Mutations in a minibinder against a Providencia DUF2750 domain-containing protein

Target, the DUF2750 domain-containing protein from Providencia (possibly a single domain of it): MNNNLFSPNDKEIKNVHALRPYQQYNYFVGKIADWEQVWSLGDGKNLVTAWNDEKCLFLPLWPAKAFVELCLTGEWANFTPMLFTLKHLMTEILPDMHEANIKVALMMQSDGKKH

Starting minibinder, 70 residues: MRRRSNYRIVRERTEYDDDDGEYTVYNFLTADDGDRTEYYVLYATFDDDDEMLDFGYEGPVDEDEFEAAL

Backbone model:
């Protein structure tokens, strides 16, 4: 049993950030399938949904803690990375986001880029 | 020890809409927990500037429905 977290190094993170959005999507899906680990923002206990420029709530998702940490600036500086399983994503989170009309953003970078 | 679900991507497929340059990337997943297999699809739609317009899921679907979609 692998108890390790998926932990890409700085070179891999840089390479992933240079990919086109569809390649980033495939990277995300591939890593969460392999590792069964999904990361988002937390406030110490609960997942945090964020606002875009206007009124739309979104849930940001990443495949590794290091991607989240790079986004913990500005208004997000006091959030913490939060880990959950791929099973939880598929059976609870995605259905809940769909029901609530909350968009999902994949592989966001600190400049507010959404996917 | 606790049983775990094994998720696997079994196929990727891209569909292109010639009318507006949008395209959708589908990922077909199986989730096997040792007792049964569940079938899921993840997908994302992109515009002609490669910005993601939508991300979604389907599932669980039954095996016949999953095989027909592959």
């Amino acid at each position: 049993m692998n108890n390790n977290l998926f932990s890409p190094n700085d070179k891999e993170i840089k390479n992933v950030h240079a990919l086109r959005p569809y390649q980033q999507y495939n990277y995300f899906v591939g890593k969460i399938a392999d590792w069964e680990q999904v990361w988002s923002l937390g406030d110490g206990k609960n997942l945090v949904t964020a606002w875009n420029d206007e009124k739309c709530l979104f849930l940001p998702l990443w495949p590794a803690k290091a991607f989240v940490e790079l986004c913990l600036t500005g208004e997000w500086a006091n959030f913490t990375p939060m880990l959950f399983t791929l099973k939880h994503l598929m059976t609870e989170i995605l259905p809940d986001m769909h029901e609530a009309n909350i968009k999902v953003a994949l592989m966001m970078q600190s400049d507010g880029k959404k996917h | 020890m606790r049983r775990r679900s094994n998720y696997r991507i079994v196929r990727e497929r891209t569909e292109y809409d010639d009318d507006d340059g949008e395209y959708t990337v589908y990922n077909f997943l199986t989730a096997d927990d040792g007792d049964r297999t569940e079938y899921y699809v993840l997908y994302a739609t992109f515009d002609d500037d490669d910005e993601m317009l939508d991300f979604g899921y389907e599932g669980p679907v039954d095996e016949d429905e999953f095989e027909a979609a592959l």

The site on the target was mostly helical. One stretch supplied P21, Y22, Y25, N26, V29, A33, D34 and W35, with the loop residues R20 and E36 at either end. Another supplied L86, K87, M90, T91, L94 and P95, while V104 and L106 came from strands. The starting binder met this surface with four strands and several loops.

Nothing was measured in a lab: every structure and every effect described here was a computed prediction. Each design carried one mutation and was compared with the working design, meaning the best one up to that point, beginning with the starting sequence.

1. F46L, in the binder's third strand, was predicted to destabilize the complex. The phenylalanine had rested against target P21, Y22 and Y25, and leucine kept P21 and Y22 but no longer reached Y25. Binder Y7 also lost target K87, and binder Y23 lost target Y22. New contacts from binder S5 to target A33, D34 and E36 did not make up the difference. Leucine may have fitted this patch less well than the flat ring, and the starting sequence remained the working design.

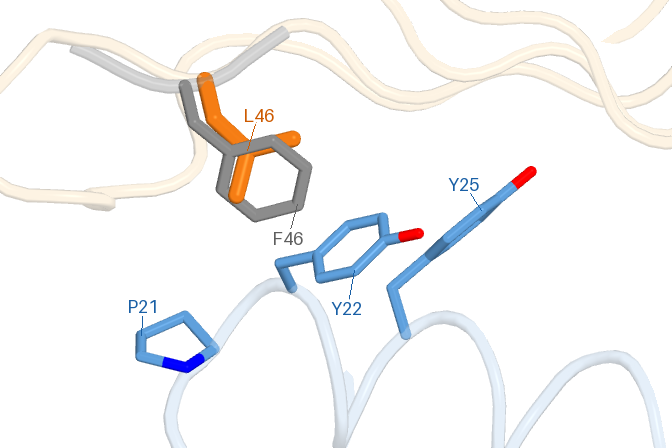
F46L beside target P21, Y22 and Y25, with the old side chain in gray, the new one in orange and the target's residues in blue. Each close-up shows one of several predicted models, with close polar atoms joined by dashes; the text goes by what most predictions agree on, which may be fewer bonds.

2. I9F, in the first strand, came out far behind in the prediction. Isoleucine had sat on target V29 and A33, whereas phenylalanine found no lasting contact with the target. Binder E12 and V25 picked up target Y22, but the hydrogen bond from the backbone of binder L42 to target Y25 disappeared. The ring was probably too bulky to lie against this part of the helix and shifted the binder. I9 was retained.

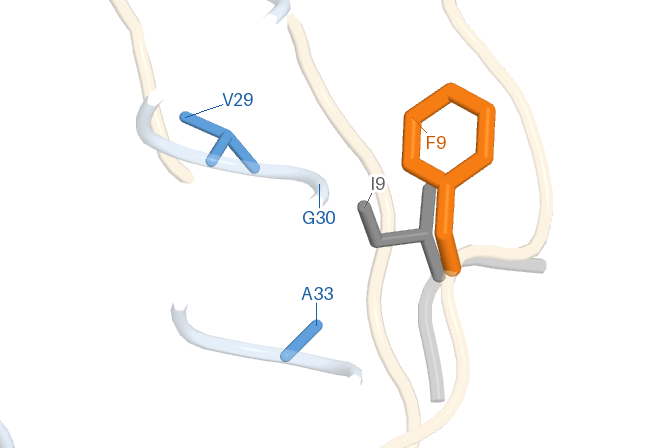
I9F with target V29, G30 and A33.

3. Y23T, in the second strand, was predicted to be harmless. The tyrosine had leaned on target Y22, and the much shorter threonine gave up that contact. Elsewhere, binder Y7 exchanged target K87 for A33. The pairing of the two tyrosines apparently contributed little. Like every mutation that made no clear difference, this one was not carried forward.

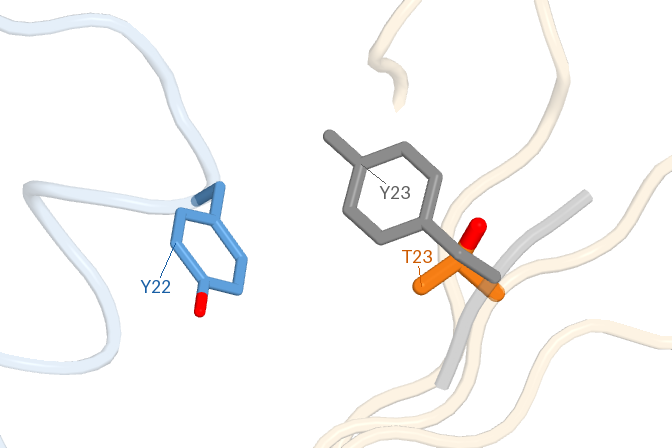
Y23T next to target Y22.

4. With F55D, in the fourth strand, the binder was predicted to bind more weakly. F55 had filled a hydrophobic patch formed by target Y25, L94, V104 and L106, while aspartate only grazed V104 and L106. Binder N27 and the backbone of binder L42 both lost their hydrogen bonds to target Y25, and binder M52 came away from target L106. A short, charged side chain offers little to a nonpolar surface, which likely accounted for the loss. The mutation was dropped.

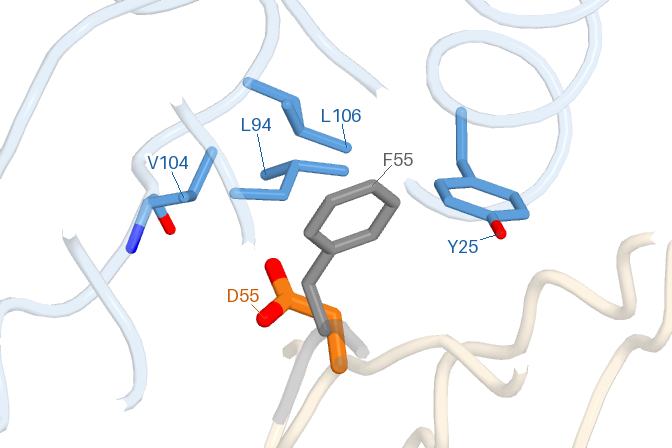
F55D among target Y25, L94, V104 and L106.

5. V25I, in the second strand, was predicted to stabilize the complex. Binder V25 had touched only target Y25, and isoleucine kept that contact while extending to target Y22. No other contact changed. Isoleucine preserves the beta-branching that suits a strand and adds one carbon, which plausibly let it cover more of the two aromatic rings without disturbing its neighbors. The V25I variant became the working design.

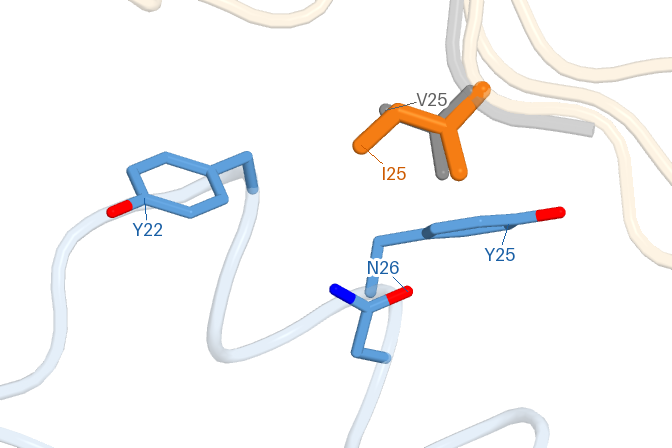
V25I with target Y22, Y25 and N26.

6. F55L brought a large predicted loss. Leucine stayed on target Y25 and V104 but fell short of L94 and L106, which the phenylalanine had also covered. The backbones of binder L42 and Y43 lost their hydrogen bonds to target Y25, and L42 left target M90. Salt bridges formed from binder R3 to target D34 and from binder E38 to target K87, and binder Y57 hydrogen-bonded to the backbone of target M90, without rescuing the design. Hydrophobic character alone seemed insufficient here, although the contacts did not show why leucine cost more than aspartate had on the earlier background. F55 stayed.

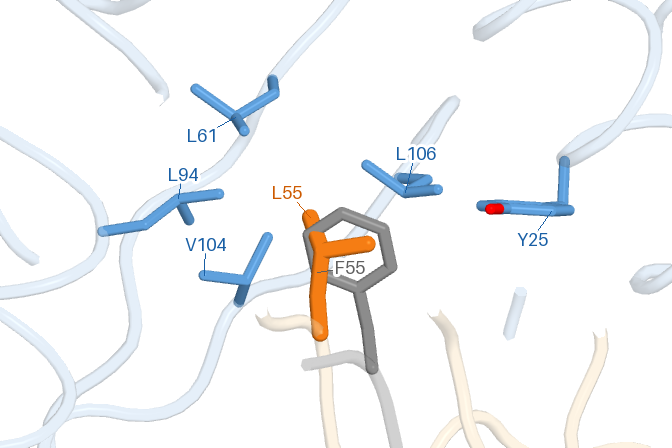
F55L among target Y25, L61, L94, V104 and L106.

7. R4K, in the binder's N-terminal loop, left the prediction essentially unchanged. R4 had formed a salt bridge with target E36 in the starting complex, but it no longer held a consistent contact in the working design, and neither did lysine. Exchanging one positive side chain for another away from the target would be expected to matter little. The working design kept R4.

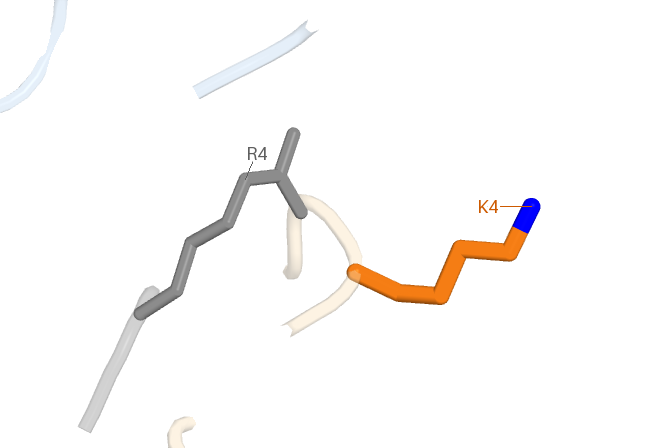
R4K, with the old binder laid onto the new pose and no target residue near enough to be drawn.

8. Y43R, in the third strand, was predicted to be harmful. Binder Y43 had hydrogen-bonded to target Y25 through its backbone, and the arginine made only glancing contact there. The neighboring backbone bond from binder L42 went too, as did the packing of binder N27 on target Y25. Since arginine has the same backbone atoms, the effect was probably indirect, with the tyrosine side chain helping to hold the strand in position. The mutation was not kept.

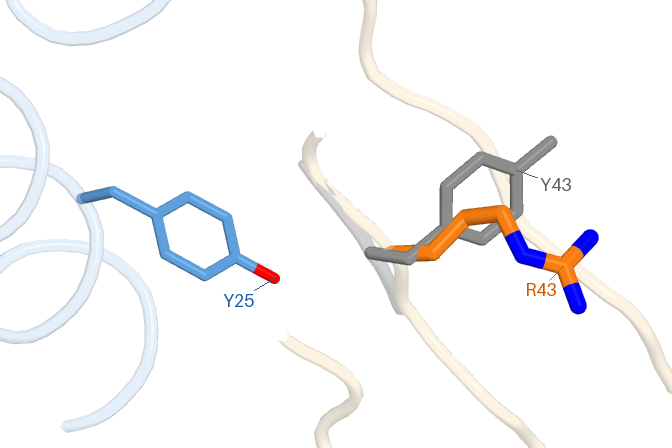
Y43R near target Y25.

9. L42V, one residue earlier in that strand, came out level in the prediction. Like leucine, valine lay against target V29 and M90 and kept the backbone hydrogen bond to target Y25. The adjacent bond from the backbone of binder Y43 was lost at no evident cost. A slightly smaller aliphatic side chain appeared adequate for this nonpolar spot, and the working design was left as it was.

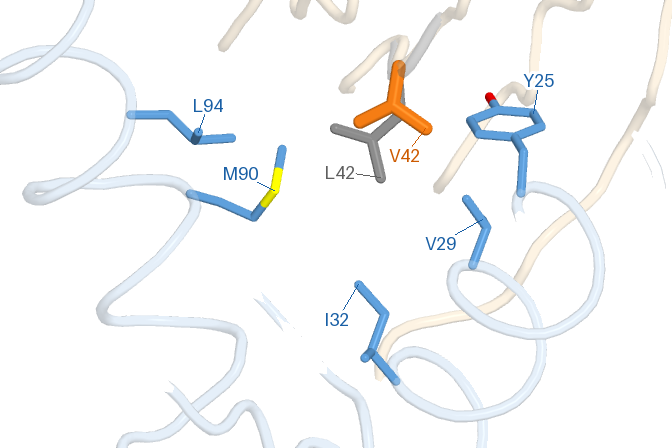
L42V with target Y25, V29, I32, M90 and L94.

10. F46K was predicted to destabilize the complex severely. Lysine merely brushed target Y25 and abandoned P21 and Y22. The disruption spread, as binder Y23 left target Y22, binder N27 stopped packing on target Y25, and binder L42 lost its backbone bond to that tyrosine. New hydrogen bonds from binder E12, L53 and D54 to target Y22, K103 and H98, respectively, suggested a shifted pose. A flexible, charged side chain was probably a poor partner for the proline and tyrosine rings, and F46 was retained.

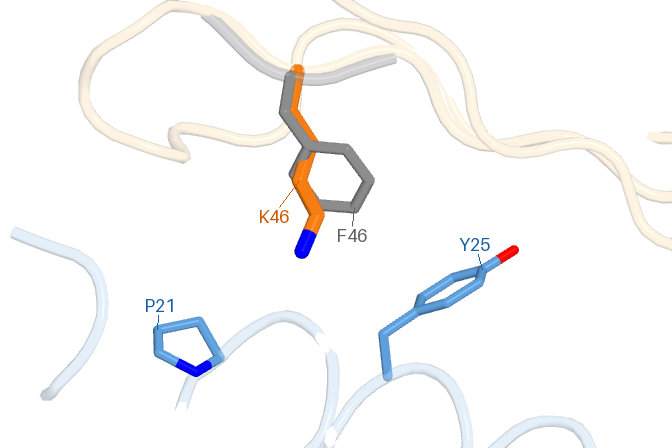
F46K with target P21 and Y25, the old binder laid onto the new pose.

11. Y7W, in the first strand, came out ahead in the prediction. Tyrosine had lain against target E36, L86, K87 and M90. Tryptophan kept all of these and added A33, though the backbone hydrogen bond to E36 was lost. Elsewhere, binder R2 settled on target W35, binder E38 formed a salt bridge with target K87, and binder Y40 reached target T91. The larger ring system likely spanned the gap between the two helices more fully and seated this end of the binder better. Y7W joined V25I in the working design.

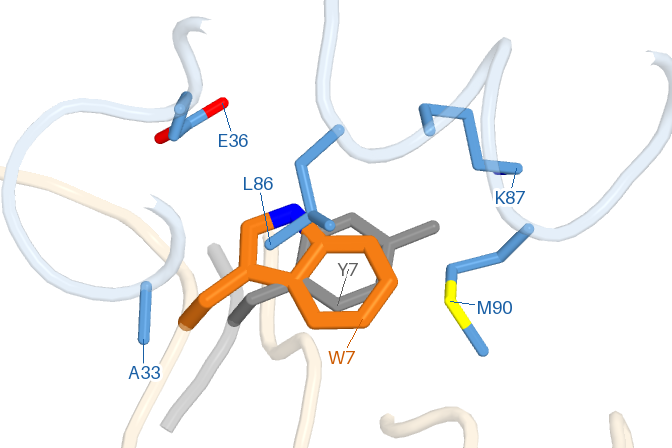
Y7W with target A33, E36, L86, K87 and M90.

12. The design carrying F55W was predicted to bind much more weakly. Tryptophan touched target L94 and V104 and hydrogen-bonded to the backbone of V104, but it lost phenylalanine's contacts with Y25 and L106. Binder N27 no longer packed on target Y25, the L42 backbone bond to it broke, and binder Y57 left target M90. With smaller, charged and now larger replacements all behind, the patch appeared to require the particular size and shape of phenylalanine. The mutation was discarded.

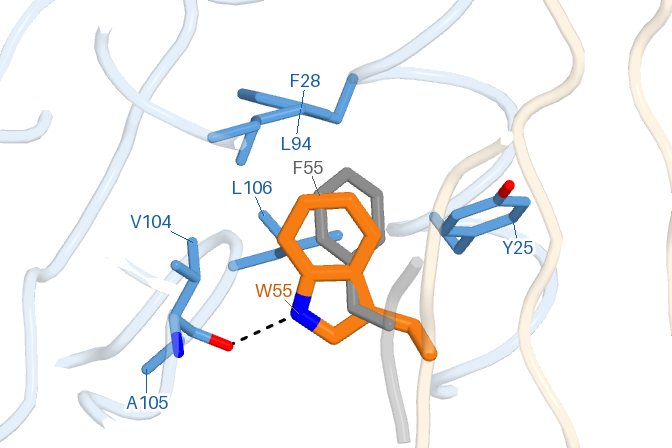
F55W among target Y25, F28, L94, V104, A105 and L106.

13. N6R, in the N-terminal loop, made no appreciable difference to the prediction. Asparagine had hydrogen-bonded to target E36 through its backbone, and arginine kept that bond while adding a salt bridge to the same glutamate. Ion pairs at the edge of an interface compete with water and restrict flexible side chains, which may be why this one brought no benefit. N6 stayed.

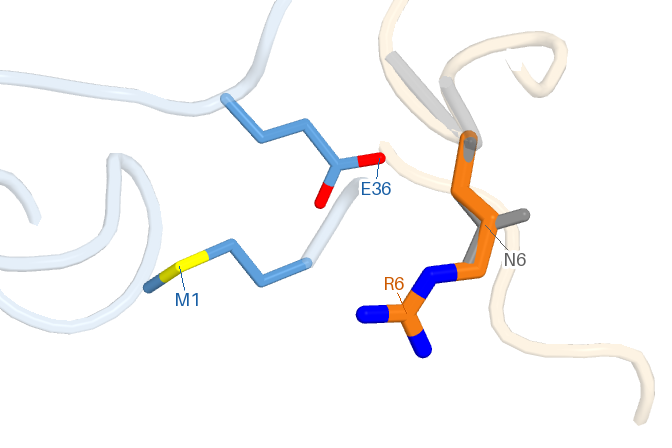
N6R with target M1 and E36.

14. M1N, at the binder's first residue, was predicted to be harmless. Neither methionine nor asparagine engaged the target in a sustained way, and the rest of the interface was unaltered. The terminus presumably lay too far from the site for its chemistry to count, and the working design did not change.

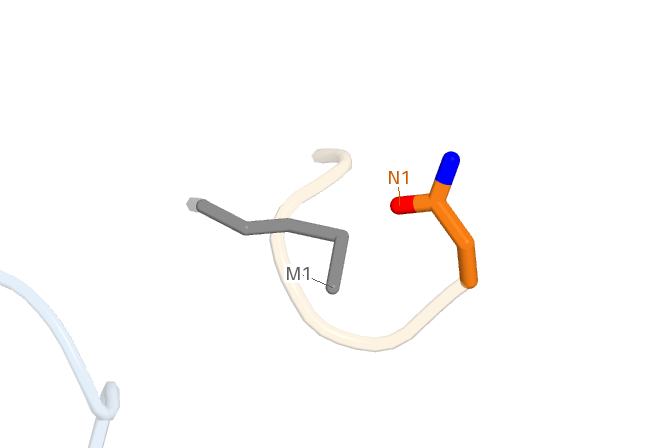
M1N, with the old binder laid onto the new pose and no target residue within drawing range.

15. E38D, in the third strand, gave neither a predicted gain nor a loss. Glutamate had formed a salt bridge with target K87, which aspartate, shorter by one carbon, did not maintain. Binder Y40 also slipped off target T91. Both contacts had appeared with Y7W, so their loss without penalty suggested that they were not the main source of that gain. E38 remained.

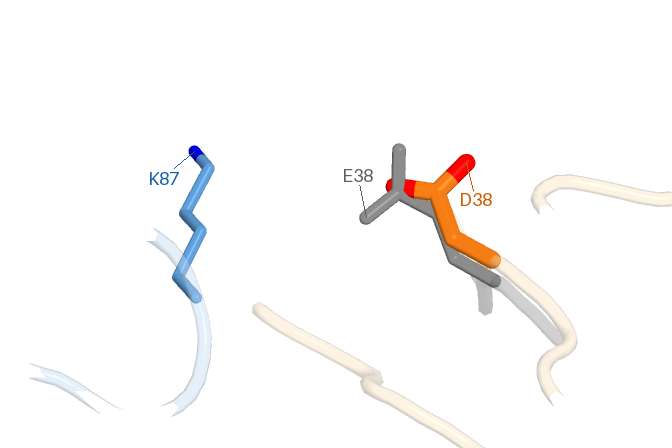
E38D near target K87.

16. Y40W, also in the third strand, finished about even with the working design in the prediction. Tryptophan rested on target M90 and T91 just as tyrosine had. The backbone of binder I25 gained a hydrogen bond to target Y25, while binder Y57 lost target M90. There seemed to be room for the larger ring but no further surface for it to use, and it was not adopted.

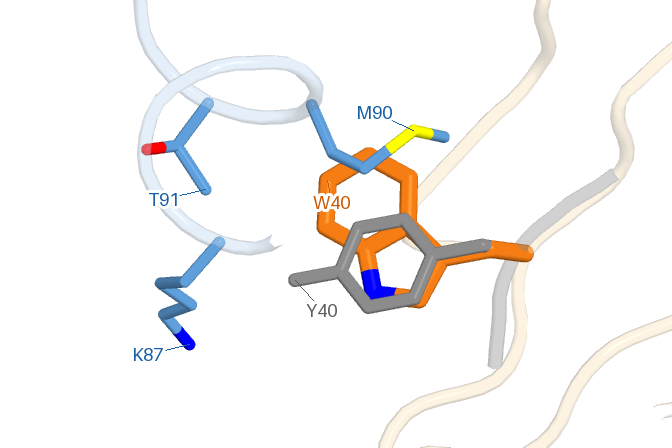
Y40W with target K87, M90 and T91.

17. Y23F had no clear predicted effect. Phenylalanine preserved the contact with target Y22, and the only loss was between binder Y57 and target M90. Together with Y23T, this implied that neither the hydroxyl nor the ring of binder Y23 was essential. The tyrosine was left in place.

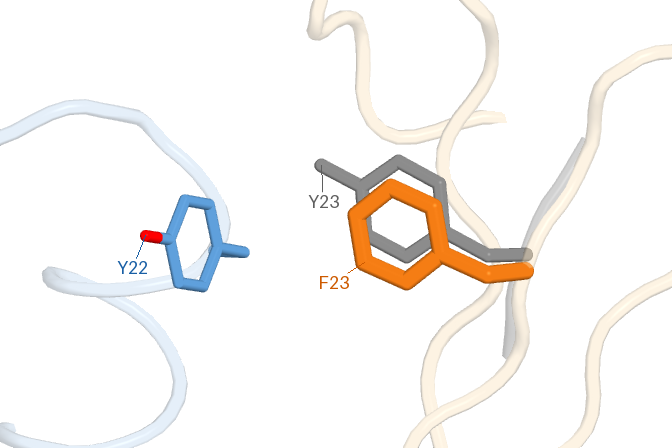
Y23F next to target Y22.

18. F46I was predicted to be harmless. Isoleucine held target P21 and Y22 but not Y25, and binder M52 gained a contact with P21. Leucine had made the same direct contacts and fallen behind, so losing Y25 could not by itself explain that earlier result. Isoleucine's branching may have suited the strand better, or V25I and Y7W may have made the design more forgiving, and the contacts did not settle which. F46 was kept.

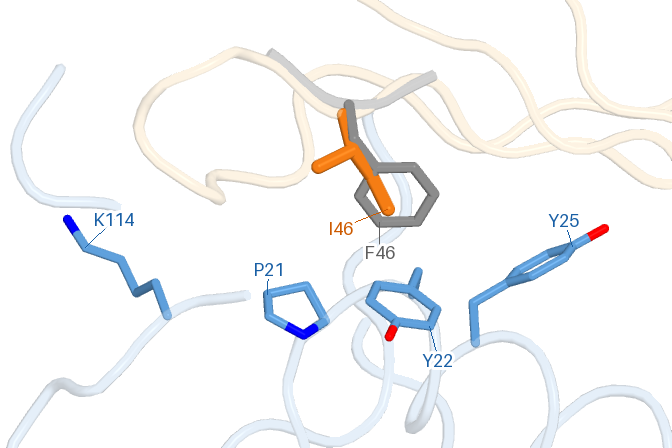
F46I with target P21, Y22, Y25 and K114.

19. L29A, in the second strand, was predicted to be very harmful. Binder L29 had only skimmed target A33, and alanine lost even that. Binder R2 came off target W35 and binder S5 lost target A33 and D34, while binder M52 gained target Y25. The slight direct contact did not explain so large an effect. L29 may instead have supported the binder's own structure, including the placement of its N-terminal loop. The mutation was rejected.

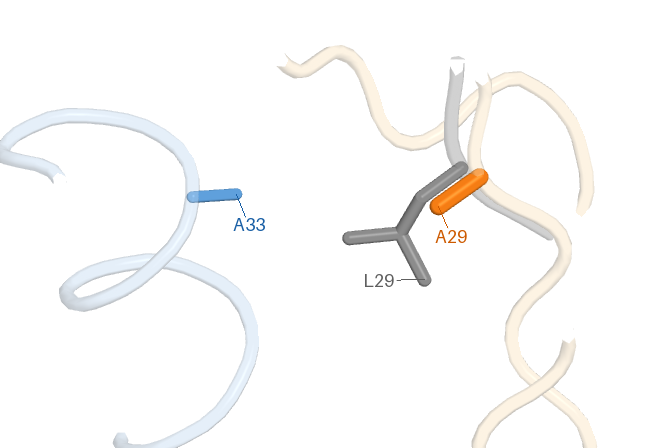
L29A near target A33.

The best design overall was design 11, which carried V25I and Y7W. It came out far ahead of the starting binder in the prediction, and its interface was modelled with confidence.

Final sequence: MRRRSNWRIVRERTEYDDDDGEYTIYNFLTADDGDRTEYYVLYATFDDDDEMLDFGYEGPVDEDEFEAAL

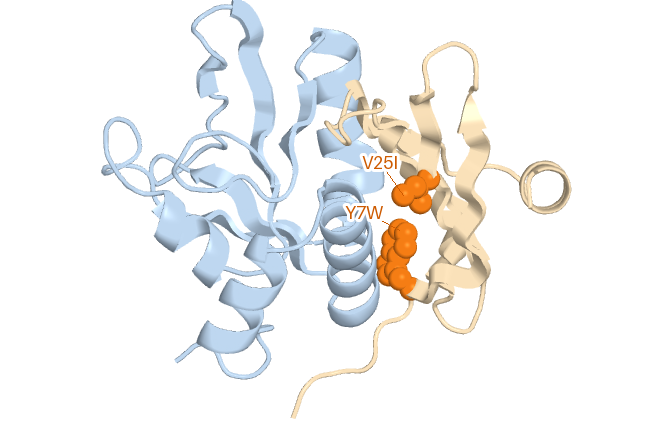
The whole final complex, with the target in pale blue, the binder in pale orange and the side chains that differ from the start as orange spheres.

The predictions favored a binder with closely fitted nonpolar side chains around target Y25 and along the neighboring helices. They preferred phenylalanine at binder position 55, on target Y25, L94, V104 and L106, and phenylalanine or isoleucine at 46, on target P21 and Y22. They favored isoleucine at 25 against the target's Y22 and Y25, isoleucine at 9 on target V29 and A33, and tryptophan at 7 reaching from target A33 to M90. Leucine or valine served at 42, and tyrosine or tryptophan at 40. Binder Y43 and L29 were best left in place, probably for structural support. The hydrogen bond from the backbone of binder position 42 to target Y25 was a useful marker, since every design that lost it fell behind.

The predictions argued against charged side chains at binder positions 43, 46 and 55, leucine at 46 or 55, extra bulk at 9 or 55, and trimming 29 to alanine. They were indifferent to the changes tried at 1, 4, 6, 23 and 38, and gave no reason to trade central packing for salt bridges at the rim.